Mutating a nanobody against a nuclear transport factor 2 family protein

The target is a nuclear transport factor 2 family protein, or possibly one domain of it. The site is mainly a stretch of beta strand, together with a bit of helix near the N-terminus and some neighboring loop residues. Every structure and outcome here is computed, and none has been checked at the bench.

Target sequence: MPQTITQTVTDYVHAMAYADEGLMRDVFDPRASIVGTFEGEIEWLSLEDFVDQMRKSERGLPDHDPAFEIMGIDKEGDSASVKLTTRFDGMDFYEYLSLLERDGSWSIVHKLYHIKP

Starting nanobody: QVQLQESGGGLVQPGGSLRLSCAASGSISDDNTVGWYRQAPGKQREPVAISFPSDGTEYAEPVKGRFTISRDNAQNKVYLQMNSLKPEDTAVYYCWLFDSEEDENSWGQGTQVTVSS

Numbering runs sequentially along each chain and follows no antibody scheme. Mutations are always in the nanobody, and each design is made from the running best and compared with it.

In the starting model, CDR1 and CDR3 meet the target's strand around M71, G72 and I73, while CDR2 reaches from the target's K75 across to its I5 and T6. The nanobody's framework joins in too, with Q44 against the backbone of target D65 and P66, P47 on target T6, E61 on target M1, and W107 hydrogen bonding to target E69.

The first design is S100->P in CDR3, and predicted binding is essentially unchanged. The serine only grazes target D74, and so does the proline. Proline restricts the backbone, which this loop apparently tolerates. The starting nanobody remains the running best.

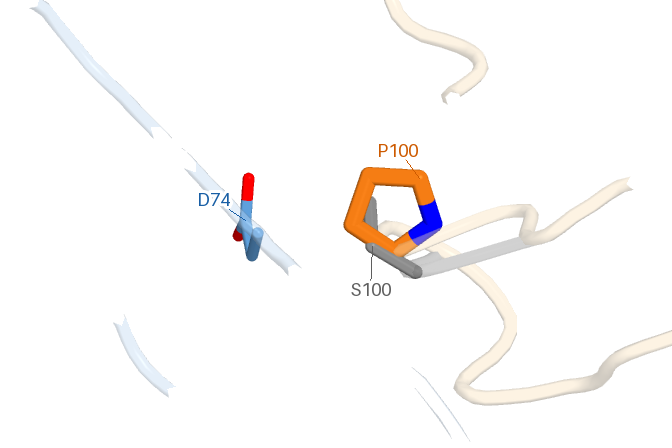
S100->P beside target D74, with the old side chain in gray, the new one in orange and target residues in blue. In every panel, a dashed line is a polar contact in that particular model; the text goes by what most predictions agree on, which may be fewer bonds.

With F52->M in CDR2, computed binding goes down sharply. The phenylalanine rests on target I5, I73 and K75, spanning helix and strand, whereas the methionine variant has no reliable bound arrangement. Methionine is hydrophobic too, so the likely loss is the flat, rigid shape of the ring.

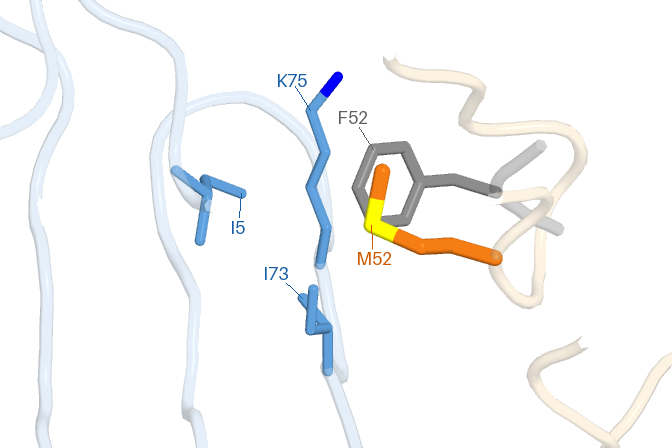
F52->M with target I5, I73 and K75.

Next is F98->V in CDR3, which greatly reduces predicted binding. F98 lies across target M71, G72 and I73, and with valine the complex can't be modelled with confidence. Glycine has no side chain, so G72 leaves room for a ring to settle against the strand. Valine is probably too short to cover that patch.

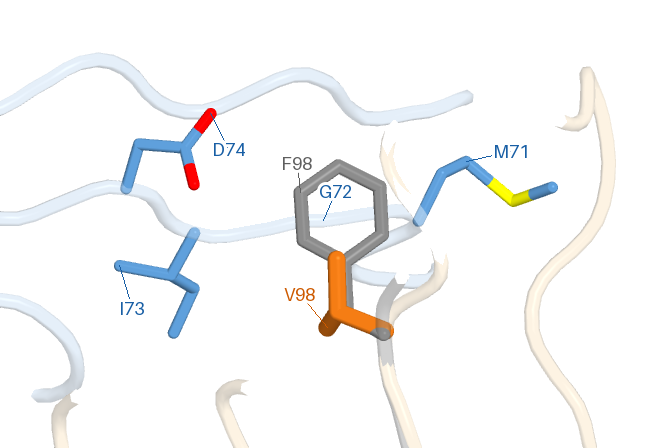
F98->V, overlaid on the earlier design's pose, with target M71, G72, I73 and D74.

Pairing E58->W in CDR2 with N105->V in CDR3 also sends computed binding far down. E58 sits against target T4 and I5 and hydrogen bonds to the backbone of I5 and T6, as well as to the T6 side chain. A carboxylate suits the start of a helix, where backbone NH groups lack partners. N105 rests on target M71 and hydrogen bonds to its backbone. Neither replacement can reproduce that polar chemistry, and no dependable pose emerges, but either mutation could be responsible.

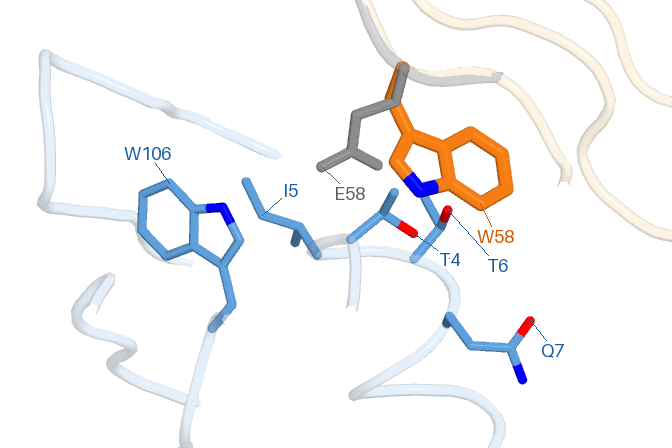
E58->W, overlaid on the earlier design's pose, with target T4, I5, T6, Q7 and W106.

For F52->W with E58->M, predicted binding is much reduced. Tryptophan keeps an aromatic ring at 52 but needs more room among target I5, I73 and K75, and methionine is a poor substitute for a carboxylate at the helix. The model finds no convincing placement, so I can't say which matters more.

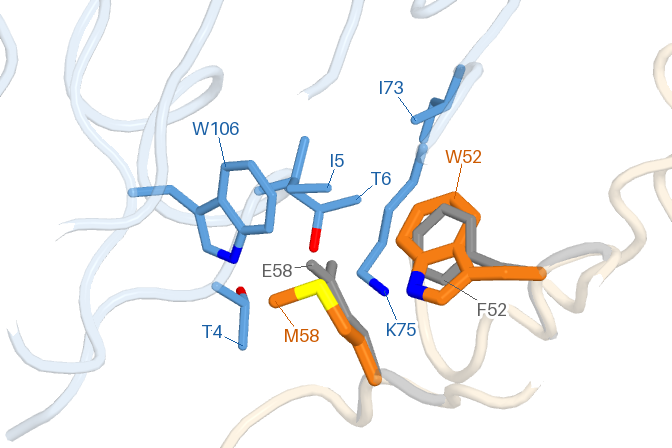
F52->W and E58->M, overlaid on the earlier design's pose, with target T4, I5, T6, I73, K75 and W106.

Combine F52->W with S100->R and computed binding again falls a long way. In principle arginine could pair with target D74, which the serine hardly reaches, but the pose is too uncertain to show it. E58 is intact this time, which adds to the suspicion that tryptophan fits badly at 52, though the arginine isn't cleared.

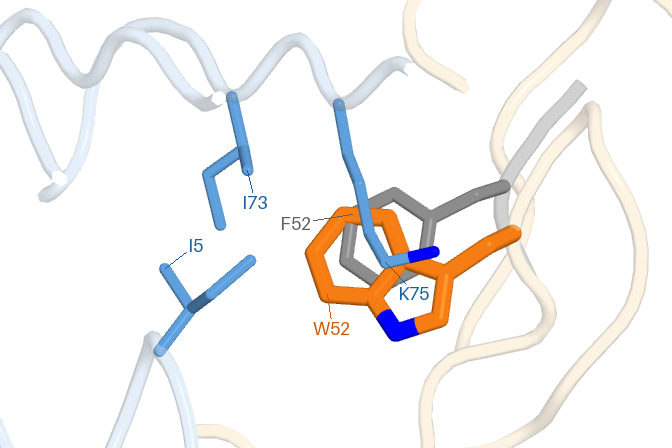
F52->W with target I5, I73 and K75.

S54->D in CDR2 together with S100->P improves predicted binding. S54 only brushes target K75 and E76, while the aspartate forms a salt bridge with K75. The nanobody's W96 also picks up packing on target I73, and P100 still just grazes target D74. Since the proline made no difference alone, the aspartate is the likely source of the gain. Both mutations go into the new running best.

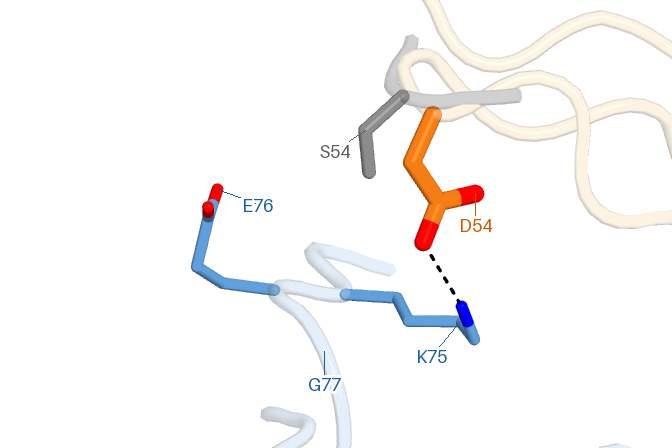
S54->D with target K75, E76 and G77.

On that background, E58->M plus N105->T reduces predicted binding heavily, leaving no trustworthy pose. Methionine gives up the glutamate's hydrogen bonds at target I5 and T6. Threonine is polar, but it is shorter than asparagine and branches close to the main chain, so it may not reach the backbone of target M71. The two effects can't be separated.

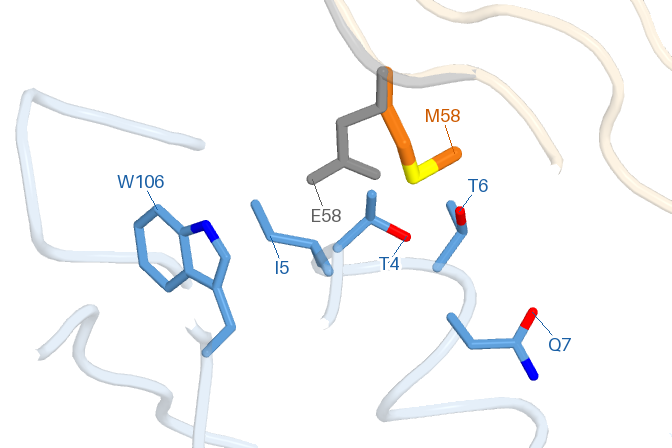
E58->M, overlaid on the earlier design's pose, with target T4, I5, T6, Q7 and W106.

The design with T33->N in CDR1 and F98->Y shows a large drop in computed binding. T33 hydrogen bonds to the backbone of target I73, and F98 in the running best packs next to it on target G72 and I73. Both changes look mild, yet the variant has no well-defined binding position. Asparagine may misplace the hydrogen bond, or the tyrosine hydroxyl may have nowhere suitable to go.

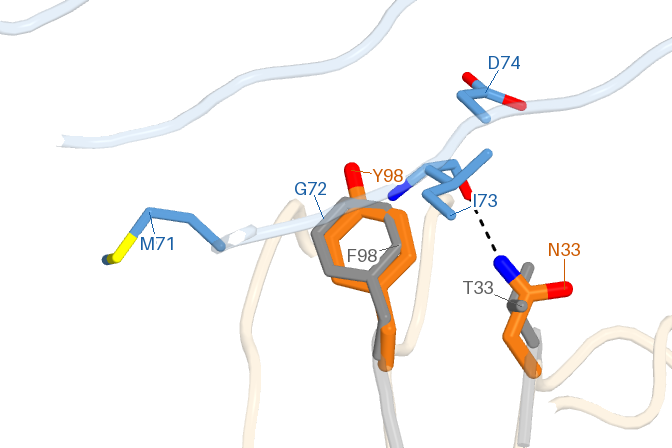
T33->N and F98->Y with target M71, G72, I73 and D74.

With D54->E and F98->W, computed binding goes up. The glutamate loses the salt bridge to target K75 and makes no lasting contact. The tryptophan, however, covers target M71 as well as G72 and I73, and hydrogen bonds to target D74. An indole offers both a broad face and an NH donor, a good match for a largely nonpolar patch with an acid at its edge. That points to W98, although neither mutation is tested alone. This becomes the running best, with both kept.

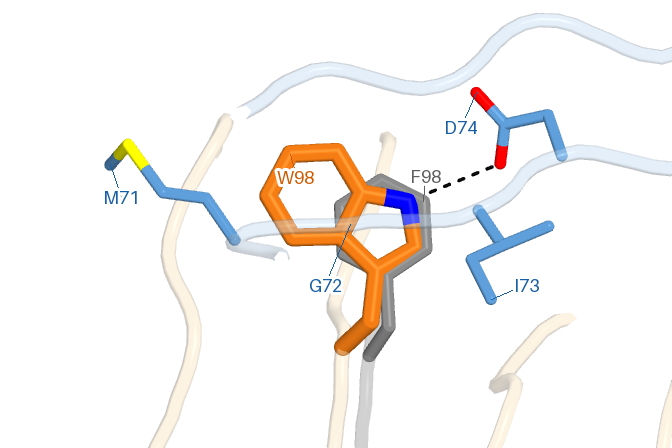
F98->W with target M71, G72, I73 and D74.

F52->Y with Y59->N, both in CDR2, leaves predicted binding reduced. Tyrosine packs on the same target I5, I73 and K75 as phenylalanine, and position 59 has only a glancing contact with target T4 before and after. The contacts don't explain the decline, and it could come from either mutation.

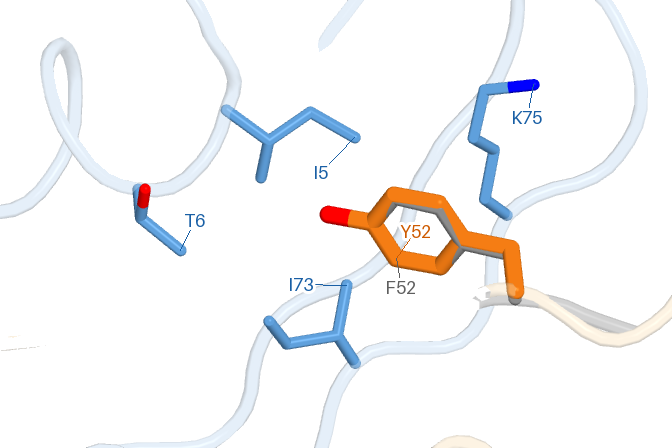
F52->Y with target I5, T6, I73 and K75.

Putting in E58->R and N105->R takes computed binding down steeply. At 58, a positive hydrogen bond donor replaces the acceptor facing the target's helix. In the running best, N105 hydrogen bonds to target E69 as well as to the M71 backbone. Arginine might seem a natural partner for E69, but it is much longer than asparagine. With no credible pose, any benefit it has is hidden.

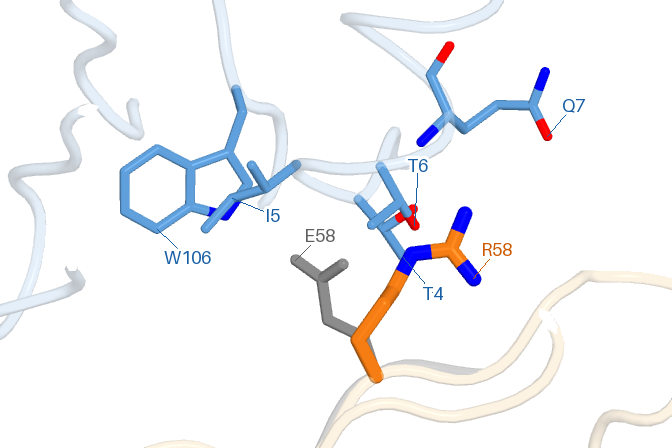
E58->R, overlaid on the earlier design's pose, with target T4, I5, T6, Q7 and W106.

Y59->V with P100->T reduces predicted binding by a wide margin. Valine skims target T4 just as tyrosine does, and threonine loses only the proline's faint touch on target D74. Such small contact changes don't account for the result. Both designs that replace Y59 fare worse, so it may support the nanobody's own structure, but each has a second mutation.

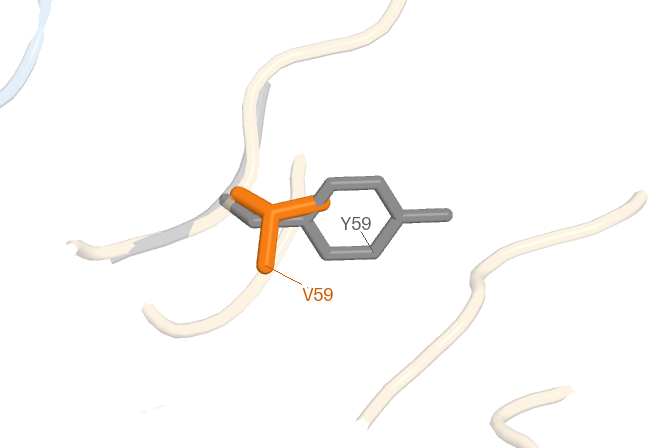
Y59->V, with no target residue near enough to draw.

When P100->L is combined with N105->S, computed binding is much lower and the pose is unresolved. Serine may be too short to keep the asparagine's hydrogen bonds to target E69 and the M71 backbone. Leucine, meanwhile, frees the loop backbone and puts a greasy side chain near target D74. Either could contribute.

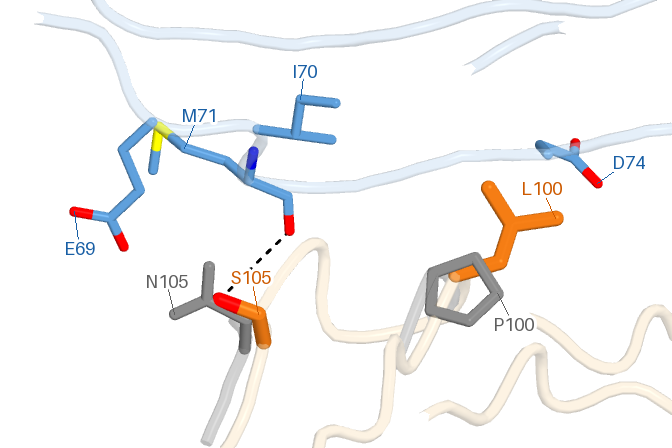
P100->L and N105->S with target E69, I70, M71 and D74.

Predicted binding is also strongly reduced by F52->D with E58->N. Aspartate puts a small charged group where a ring covered target I5 and I73, and any attraction to target K75 apparently can't compensate. Asparagine can still hydrogen bond, but lacks the glutamate's reach and charge at the target's helix. The variant doesn't settle into a reliable complex.

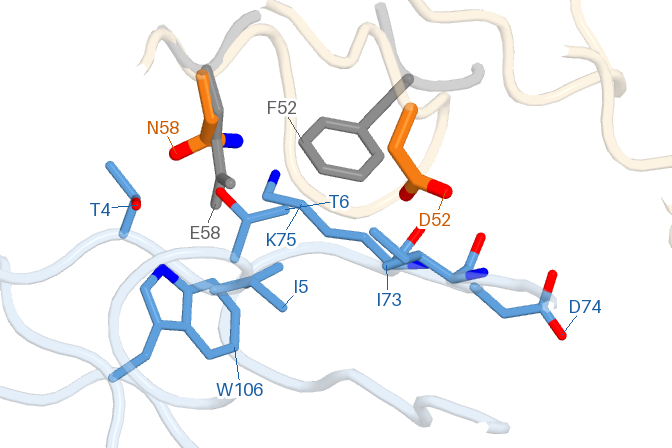
F52->D and E58->N, overlaid on the earlier design's pose, with target T4, I5, T6, I73, D74, K75 and W106.

P53->A in CDR2 gives improved predicted binding. Neither proline nor alanine keeps a contact with the target, but the nanobody's nearby D55 now packs on target K75 and E76 and makes a backbone hydrogen bond to K75. Removing the proline presumably lets the loop relax toward the end of the strand. The alanine is carried forward in the new running best.

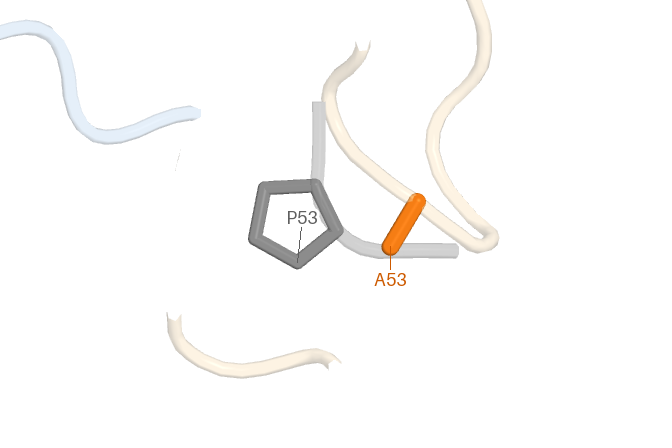
P53->A, with no target residue near enough to draw.

With P100->K, computed binding goes down. The lysine does pack on target D74 and form a salt bridge with it, where proline hardly touches. But W98 loses its hydrogen bond to D74, now just packing against it, and comes off target M71, while the nanobody's D55 loses its packing on target E76. The lysine may compete with the tryptophan for D74, or the loop may shift without its proline. The new salt bridge seems to cost more than it brings.

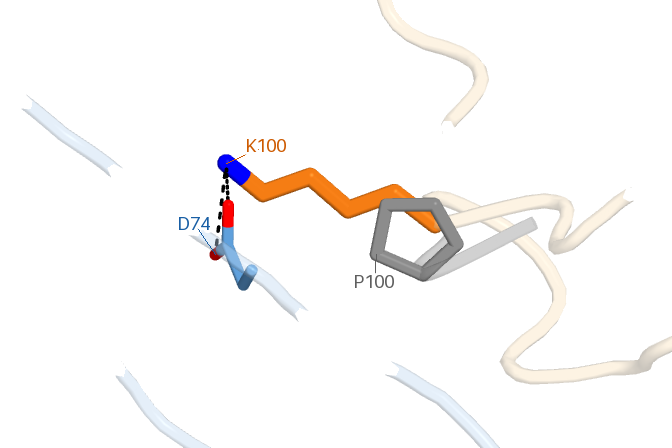
P100->K with target D74.

The best design overall is therefore the one that adds P53->A. Relative to the start it carries P53->A, S54->E, F98->W and S100->P, with much improved predicted binding and a confidently modelled interface.

Final nanobody: QVQLQESGGGLVQPGGSLRLSCAASGSISDDNTVGWYRQAPGKQREPVAISFAEDGTEYAEPVKGRFTISRDNAQNKVYLQMNSLKPEDTAVYYCWLWDPEEDENSWGQGTQVTVSS

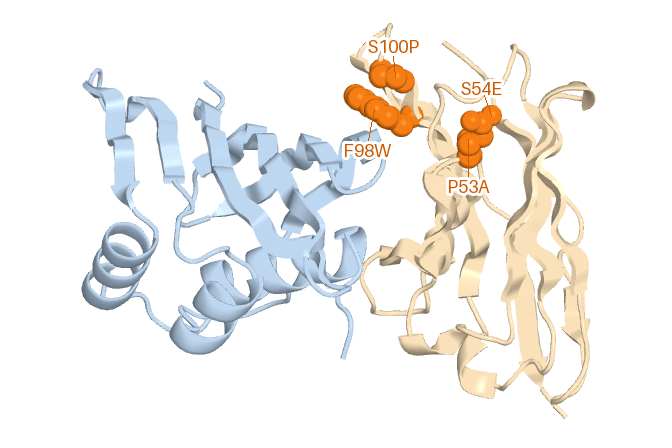
The whole final complex, with the target in pale blue, the nanobody in pale orange and side chains that differ from the start as orange spheres.

So what does this target want? The predictions favor aromatic cover on its M71, G72 and I73 strand, from the nanobody's W96 and a large ring at 98, preferably tryptophan, which also hydrogen bonds to target D74. They favor phenylalanine at 52 against target I5, I73 and K75. Valine at 98 and methionine at 52 each cause a large predicted loss on their own.

Around those rings, the predictions favor keeping the nanobody's polar contacts: E58 at the start of the target's helix, T33 and N105 on the strand backbone, N105 and W107 on target E69, and D103 paired with target K83. The evidence is softer here, since T33, E58 and N105 change only in double mutants and D103 and W107 never change.

In the loops, the predictions favor alanine over proline at 53, with D55 lying against target K75 and E76 despite the like charge on E76. They also favor leaving Y59 alone, and proline over lysine at 100. Avoid adding a charge pair at the expense of the aromatic contacts: the lysine that reaches target D74 lowers computed binding, and the best design does without the salt bridge from position 54 to target K75.